An arginine sits in a loop on the target's surface, with small, glycine-flanked backbone segments, a hydrophobic patch and a helical glutamate nearby. The target is an Ada metal-binding domain-containing protein from Pseudomonadota, possibly just one domain of it, and the binder is an antibody Fv. All structures and effects on binding here are a prediction model's presumably reasonable guesses, and none is measured.

Target sequence: MDMGLDQDACWRAVVARDARFDGRFFTGVVSTGIYCRPVCPARTPKRENVVFHPTAAAAEASGLRACLRCRPETAPDFAGWRGET

Starting Fv: VH: DVQLQESGPSLVKPSQTLSLTCSVTGDSFSPFFWSWIRKFPGNRLEYMGYVNILGRTNYNPSLKSRISITRDTSKNQYYLDLNSVTTEDTATYYCANRTLHYWGQGTLVTVSA VL: DIVLTQSPATLSVTPGNSVSLSCRASQSSDIDVHWYQQKSHESPRLLIKYNSMSVSGIPSRFSGSGSGTDFTLSINSVETEDFGMYFCQQEEYGISTFGGGTKLEIK

In silico complex, binder last:
Amino acid sequence: MDMGLDQDACWRAVVARDARFDGRFFTGVVSTGIYCRPVCPARTPKRENVVFHPTAAAAEASGLRACLRCRPETAPDFAGWRGET
Amino acid sequence: DVQLQESGPSLVKPSQTLSLTCSVTGDSFSPFFWSWIRKFPGNRLEYMGYVNILGRTNYNPSLKSRISITRDTSKNQYYLDLNSVTTEDTATYYCANRTLHYWGQGTLVTVSA
Amino acid sequence: DIVLTQSPATLSVTPGNSVSLSCRASQSSDIDVHWYQQKSHESPRLLIKYNSMSVSGIPSRFSGSGSGTDFTLSINSVETEDFGMYFCQQEEYGISTFGGGTKLEIK
């Protein structure tokens, strides 16, 4: 799954807070040890500190904790995600 | 399929440095954070600190003057050094990832004269 | 600094009965509590994360609840393999703190 993540596309989605990607990937911030949803309202981290993960479980296995603001551990599942136009 | 294993001496004299190694096995695993935890007699757990993939450390303030956590990514190994030990440092030492999902088996270190 | 206080220190139970283990935080805040089991001669095992979320591979008889300062681990119909130590854990600024633990033992 993480082999299929286009890092530049993920980054653009985070900057735009593009809700179509919510639950599709997670933003890992290595410097703070937190992972977030792409739609997290918190300040956008520096690109150099970011690694994208395909699942919340993968982010946690890498040593990251869920952000308290966006609660990425509760993100919608893939089966229910459709993307809004 | 990730395994962590602590190694090092089981007996250390007071005033010496306690040095332990954590060896990580498991293909394709690249964690960003590694930590050390210890369990005292009487079952109290203490989180000692971590080092991340960028080489940054974060130490429990109670240990800050005595602790060093380092890594050698080429060997997939992480190290604990605890200086100036006393008998109160007798504990079972565990390495773990930061979110405590993966734990080593633990190694008992006794500090005695 | 947040201190986690677990009670009771020891809980004796007959297999088949249900129990609740308490974890109390010294400060009300937006903390999440995680629960671990440690059996004799084993490493700790994660049971419940973020107060109440299930963990893959953990029996459904384990559940968590609570928020603010009061957190609870519940074990419905305790089984003989459930005896051991139970710890709550939280994290502040990257440093974990643990409760003092509750020993679950056979009555």

Numbering runs sequentially along each chain. H: and L: mark the antibody's heavy and light chains, and residues without a prefix belong to the target. Each mutant is made from, and compared with, the parent, meaning the best design so far.

At the start, the arginine, Arg65, forms a salt bridge with L:Glu91. Glu60 meets L:Lys49 and L:Tyr50. CDR-H1 covers the patch around Val30, Val51 and Leu64, while CDR-H3 lies along the stretch from Glu60 to Arg65.

## Mutant 1: heavy position 33

H:F33I is predicted to be beneficial. In CDR-H1, H:Phe33 rests against Val30, Gly33, Gly63 and Leu64. The smaller isoleucine keeps only Gly63 of these, but takes over from H:Phe32 a backbone-to-backbone hydrogen bond with Ser62.

The neighbours adjust: H:Phe32 trades Val30 for Ala61, H:Ile53 reaches Val30, H:Arg98 settles against Gly63, and H:Thr99 loses its backbone bond to Arg65. Removing the ring may let the heavy-chain loops seat more comfortably. This mutant becomes the parent.

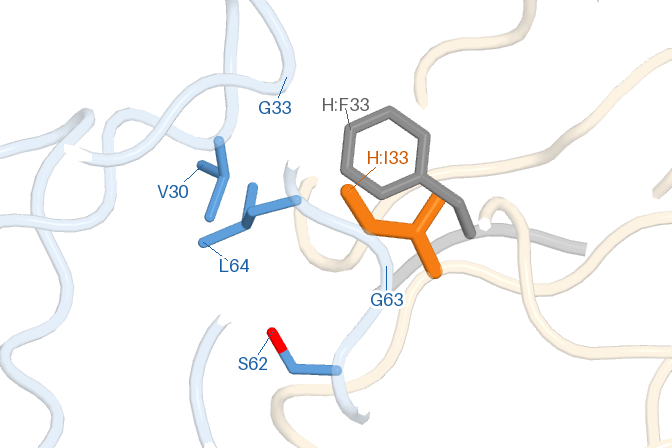
H:F33I beside Val30, Gly33, Ser62, Gly63 and Leu64, with the old side chain in gray, the new one in orange and target residues in blue. Here and below, any dashes link polar atoms that lie close in one sampled model; the description keeps to bonds found in a majority of the models.

## Mutant 2: light positions 50 and 91

With L:Y50F + L:E91D, computed binding goes down sharply, and the model cannot place the antibody with confidence. In the parent, L:Tyr50 of CDR-L2 lies against Glu60, Ala66 and Glu73, and hydrogen-bonds to Glu60 and the Ala66 backbone. Phenylalanine lacks the hydroxyl for such bonds. In CDR-L3, aspartate keeps the charge that pairs L:Glu91 with Arg65 but shortens its reach. This mutant alone cannot tell us which change is responsible.

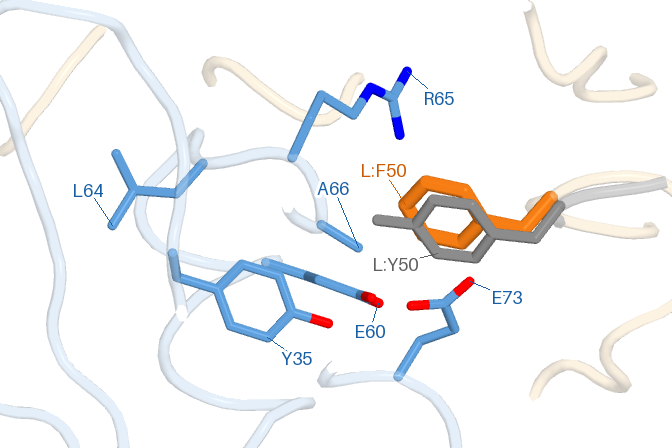
L:Y50F overlaid on the parent's pose, with Tyr35, Glu60, Leu64, Arg65, Ala66 and Glu73.

## Mutant 3: heavy position 98

H:R98G is predicted to be strongly deleterious, leaving no reliable pose. H:Arg98 in CDR-H3 hydrogen-bonds to the backbones of Gly33 and Gly63. Glycines leave their backbone accessible, which suits a long side chain tipped with hydrogen-bond donors. The change removes that side chain and probably loosens CDR-H3 as well.

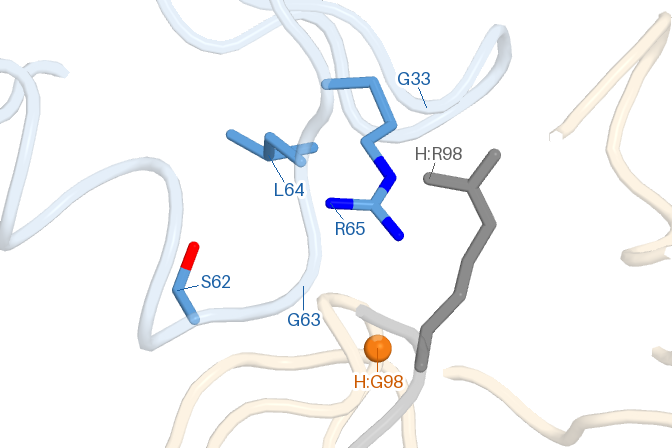
H:R98G overlaid on the parent's pose, near Gly33 and Ser62 through Arg65.

## Mutant 4: heavy position 102 and light position 34

H:Y102F + L:H34R underperforms badly in silico. At the end of CDR-H3, phenylalanine touches Ala61 just as the tyrosine does. In CDR-L1, however, L:His34 lies against Arg65, whereas its replacement only grazes it. H:His101 also loses contact with Glu60, and L:Gln89 loses a hydrogen bond to Arg65.

A bulky positive group beside the target's arginine is a plausible cause, although neither change is tested alone.

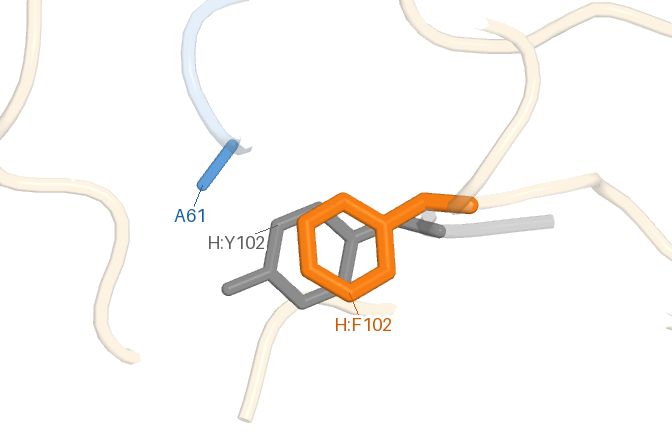
H:Y102F next to Ala61.

## Mutant 5: light position 50

On its own, L:Y50F makes predicted affinity decrease steeply, and the pose becomes uncertain. The ring is preserved and only the hydroxyl is removed, so the hydrogen bonds to Glu60 and the Ala66 backbone appear essential to the modelled fit. This change is enough to account for mutant 2, which therefore says little about L:E91D.

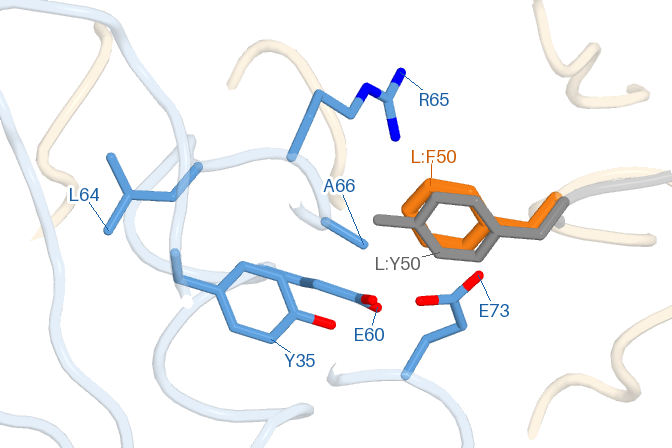
L:Y50F on the parent's pose, among Tyr35, Glu60, Leu64, Arg65, Ala66 and Glu73.

## Mutant 6: heavy positions 30, 53, 58 and 101

Computed binding goes down a long way for H:S30K + H:I53S + H:N58H + H:H101R, and no dependable complex emerges. H:Ser30 and H:Asn58 have no lasting target contact in the parent. H:Ile53 in CDR-H2 covers Val30, a hydrophobic contact that serine is poorly suited to keep. H:His101 in CDR-H3 sits against Glu60, where arginine might pair with the acid but would also bring positive charge near Arg65. The blame cannot be assigned to any one change.

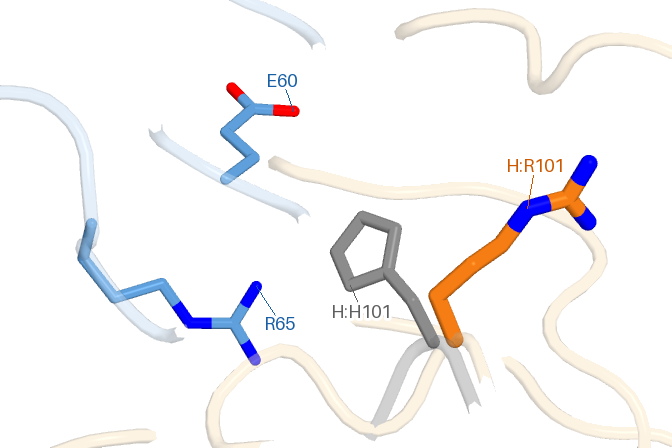
H:H101R overlaid on the parent's pose, with Glu60 and Arg65.

## Mutant 7: heavy positions 32 and 101, light positions 32 and 91

H:F32L + H:H101Y + L:D32N + L:E91D outperforms the parent in silico. Where H:Phe32 touches Ala61 and Ser62, leucine fits among Val30, Val51, Ser62 and Leu64 and makes a backbone hydrogen bond with Ser62. A branched aliphatic side chain seems well matched to this patch. H:Tyr101 keeps the histidine's contact with Glu60, adds a hydrogen bond to it and reaches Ala61.

L:Asn32 gives up the aspartate's salt bridge with Arg71 and merely brushes Leu68 and Arg71. L:Asp91 retains the bridge to Arg65 despite its shorter reach. Elsewhere, H:Asn52 gains a bond to the Val30 backbone and H:Leu54 meets Ser31, while H:Ile33 eases off Gly63 and H:Arg98 comes close to the like charge of Arg65. The credit belongs to the set, which is carried forward as the new parent.

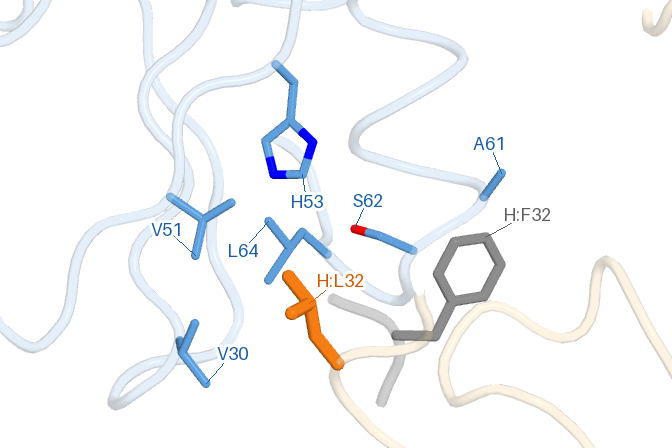
H:F32L with Val30, Val51, His53, Ala61, Ser62 and Leu64.

## Mutant 8: heavy position 101

Predicted affinity decreases greatly with H:Y101F, and the antibody has no well-defined placement. H:Tyr101 lies against Glu60 and Ala61 and hydrogen-bonds to Glu60. Phenylalanine offers the ring without a polar tip. As with L:Tyr50, a purely nonpolar ring seems a poor neighbour for this glutamate.

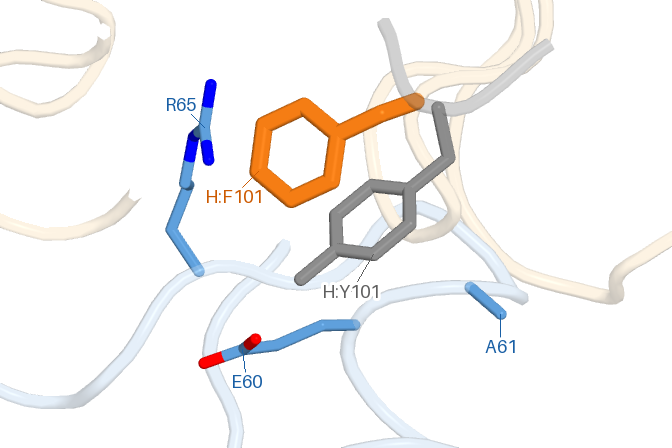
H:Y101F overlaid on the parent's pose, beside Glu60, Ala61 and Arg65.

## Mutant 9: heavy position 102

H:Y102M is predicted to be highly deleterious, with no trustworthy pose. The tyrosine's only target partner is Ala61, and that modest contact does not explain so large a loss. The rigid ring may support CDR-H3 in a way that flexible methionine cannot. Phenylalanine keeps the Ala61 contact in mutant 4, but the second change there prevents a clean comparison.

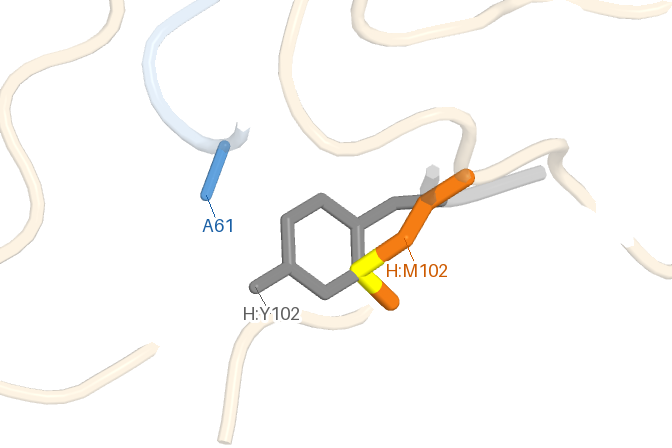
H:Y102M overlaid on the parent's pose, next to Ala61.

## Mutant 10: heavy position 57 and light position 92

The double mutant H:T57A + L:E92T underperforms in silico. Position H:57 in CDR-H2 has no stable target contact either way. In CDR-L3, threonine sits more closely against Leu68 than the glutamate does.

Around Arg65, H:Thr99 and L:His34 gain hydrogen bonds and H:Arg98 draws away, while L:Lys49 loses its salt bridge with Glu60. These mixed shifts give no clear explanation, but they show that new contacts need not improve a design.

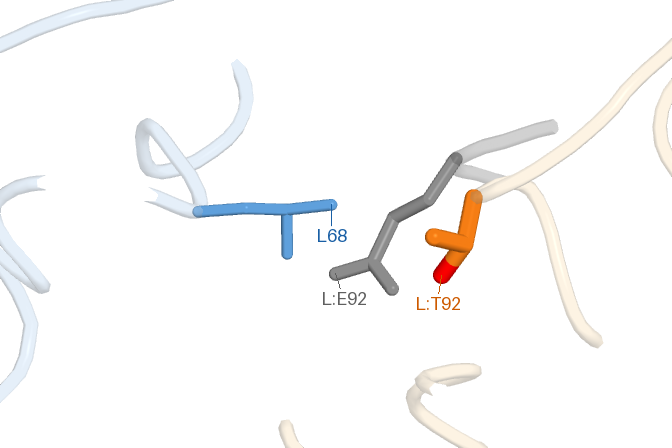
L:E92T beside Leu68.

## Mutant 11: light position 93

L:Y93D is predicted to be neutral. The CDR-L3 tyrosine only skims Leu68, and aspartate makes no persistent contact. At the rim of the interface, even a swap from aromatic to acidic appears to matter little. The parent is kept.

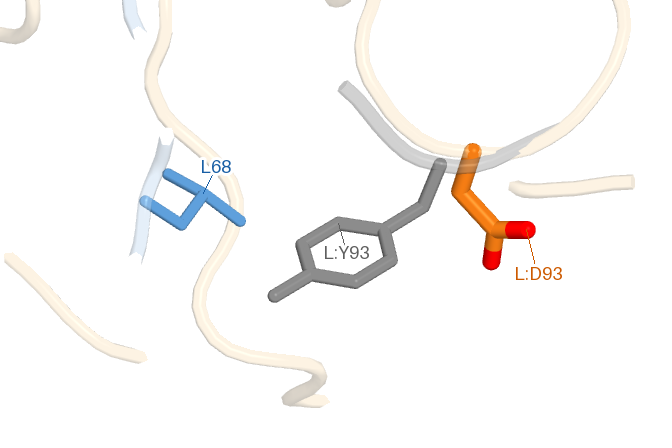
L:Y93D near Leu68.

## Mutant 12: light position 91

L:D91Q sends computed binding far down. Glutamine still touches Arg65 and bonds to it through its own backbone, but cannot form the aspartate's salt bridge. H:Arg98, H:Thr99 and L:His34 all lose their close fit against Arg65, while H:Thr99 gains contact with Glu60.

Both glutamate and aspartate support the bridge, so negative charge seems to matter more here than length. The acid may hold Arg65 in place for the surrounding residues.

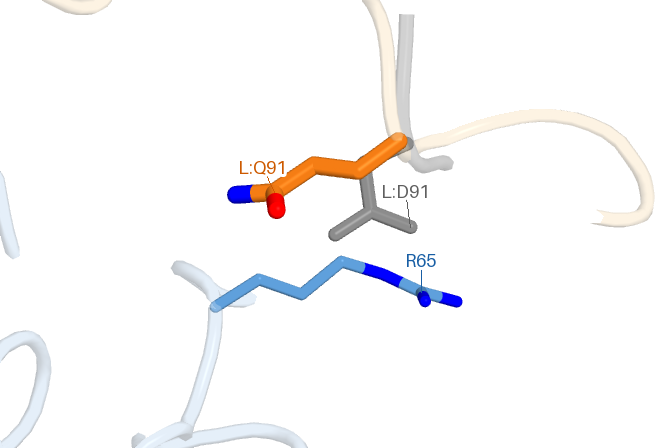
L:D91Q with Arg65.

## Mutant 13: heavy position 30

H:S30T leaves predicted affinity essentially unchanged. The CDR-H1 serine hydrogen-bonds to the backbone of Met1, and threonine has no regular target partner. A bond to a probably mobile chain end seems to be worth little, and the parent stays.

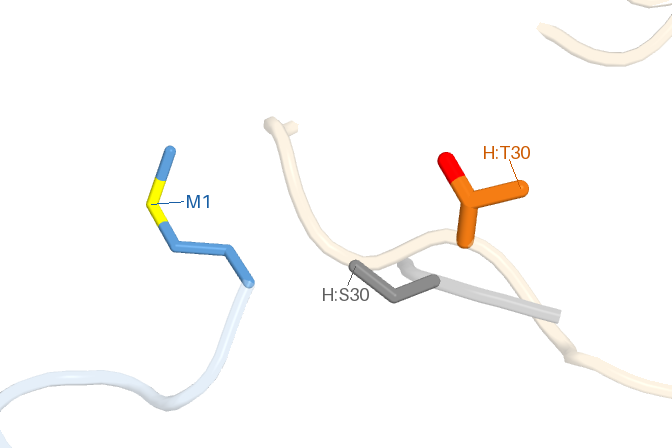
H:S30T near Met1.

## Mutant 14: heavy position 32, light positions 32, 34 and 93

H:L32I + L:N32F + L:H34Q + L:Y93W is predicted to be deleterious. H:Ile32 reproduces the leucine's contacts, and L:Phe32 improves on the asparagine's light touch by covering Ala66, Leu68 and Arg71. L:Trp93 loses the tyrosine's slight contact with Leu68.

L:Gln34 gives up the histidine's contact with Arg65, and L:Gln89 loses its bond to that residue. H:Arg98 gains contact with Gly33, but H:Asn52 and H:Leu54 lose their links to the Val30 backbone and Ser31. As in mutant 4, replacing L:His34 accompanies a looser hold on Arg65, which is suggestive but does not isolate the cause.

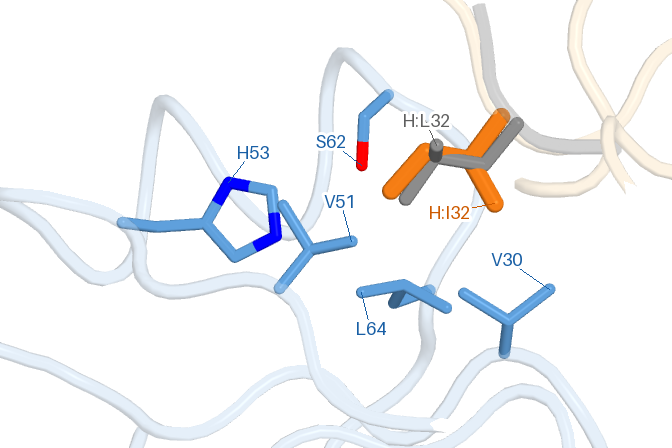
H:L32I with Val30, Val51, His53, Ser62 and Leu64.

## Mutant 15: light position 30

Computed binding holds about level with L:D30E, so the parent is retained. The CDR-L1 aspartate forms a salt bridge with Arg71, whereas glutamate only brushes Leu68. Unlike the bridge to Arg65, this one appears dispensable, perhaps because it lies at the edge of the site, where water competes for both charges.

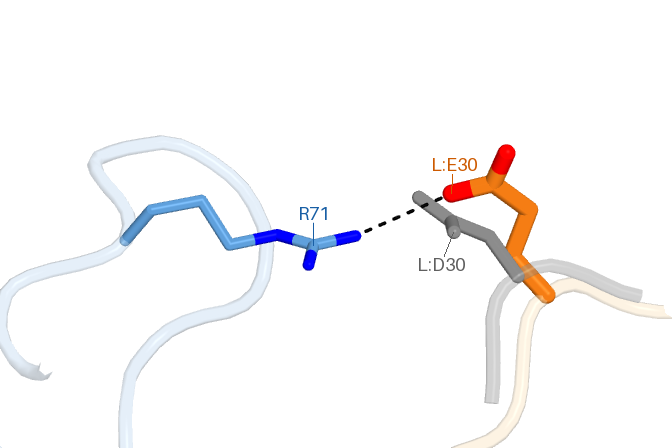
L:D30E near Arg71.

## Mutant 16: heavy positions 30 and 31

Predicted affinity increases with H:S30N + H:P31G. Asparagine drops the serine's bond to Met1 and lightly touches Ser62, while glycine, like the proline, hardly meets Ser62. The H:Tyr101 hydrogen bond and the L:Lys49 salt bridge to Glu60 both disappear, so the contacts do not explain the gain.

Replacing rigid proline with glycine may let CDR-H1 relax, though the changes are not separated. The result also qualifies mutant 8: the tyrosine's value may lie in having a polar tip near Glu60 more than in one fixed bond. This mutant becomes the parent.

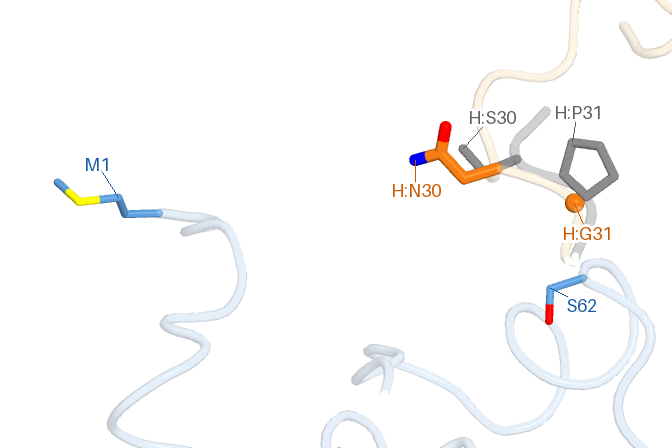
H:S30N + H:P31G with Met1 and Ser62.

## Mutant 17: heavy positions 30, 33, 53 and 99

H:N30E + H:I33P + H:I53R + H:T99D falls far below the parent in silico, and the model finds no convincing pose. H:Asn30 and H:Ile33 touch the target only lightly, but proline could distort the backbone next to H:Leu32. Arginine replaces the hydrophobic contact of H:Ile53 with Val30.

H:Thr99 in CDR-H3 bonds to the Glu60 backbone and nestles against Gly63, Leu64 and Arg65. Aspartate there would put a negative charge near a backbone carbonyl. Any of these changes could contribute.

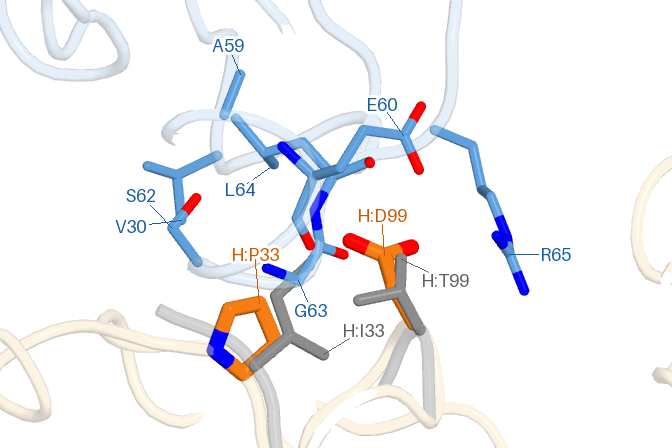
H:T99D and H:I33P overlaid on the parent's pose, with Val30, Ala59, Glu60 and Ser62 through Arg65.

## What the predictions favor

The best design overall is mutant 16, which carries H:S30N + H:P31G + H:F32L + H:F33I + H:H101Y + L:D32N + L:E91D. It far outperforms the starting Fv in silico, and its interface is predicted with confidence.

Final Fv: VH: DVQLQESGPSLVKPSQTLSLTCSVTGDSFNGLIWSWIRKFPGNRLEYMGYVNILGRTNYNPSLKSRISITRDTSKNQYYLDLNSVTTEDTATYYCANRTLYYWGQGTLVTVSA VL: DIVLTQSPATLSVTPGNSVSLSCRASQSSDINVHWYQQKSHESPRLLIKYNSMSVSGIPSRFSGSGSGTDFTLSINSVETEDFGMYFCQQDEYGISTFGGGTKLEIK

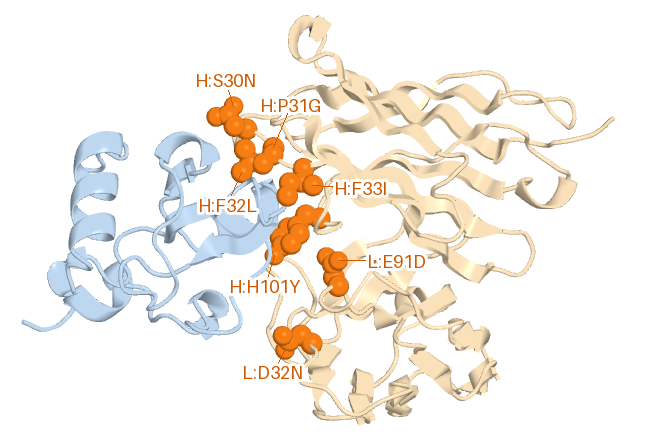
The whole final complex, with the target in pale blue, the binder in pale orange and side chains that differ from the start as orange spheres.

For Arg65, the predictions favor an acid at L:91, supported by L:His34 and L:Gln89. Around Glu60 and Ala61, they favor tyrosines at L:50, H:101 and H:102, and the hydroxyl matters at the first two. The target backbone is held by H:Arg98 at Gly33 and Gly63, H:Thr99 at Glu60 and H:Asn97 at Ala61.

The patch around Val30, Val51 and Leu64 appears to suit branched aliphatic residues, with H:Leu32 at its centre and H:Ile53 and H:Leu54 alongside. Next door, isoleucine is preferred to phenylalanine at H:33. Rim contacts with Met1, Leu68 and Arg71 seem to offer little.

The predictions argue against neutralizing L:91, stripping the hydroxyls near Glu60, removing the H:Arg98 side chain or putting methionine at H:102. On weaker evidence from combined changes, they also discourage replacing L:His34 or placing polar or charged residues at H:53.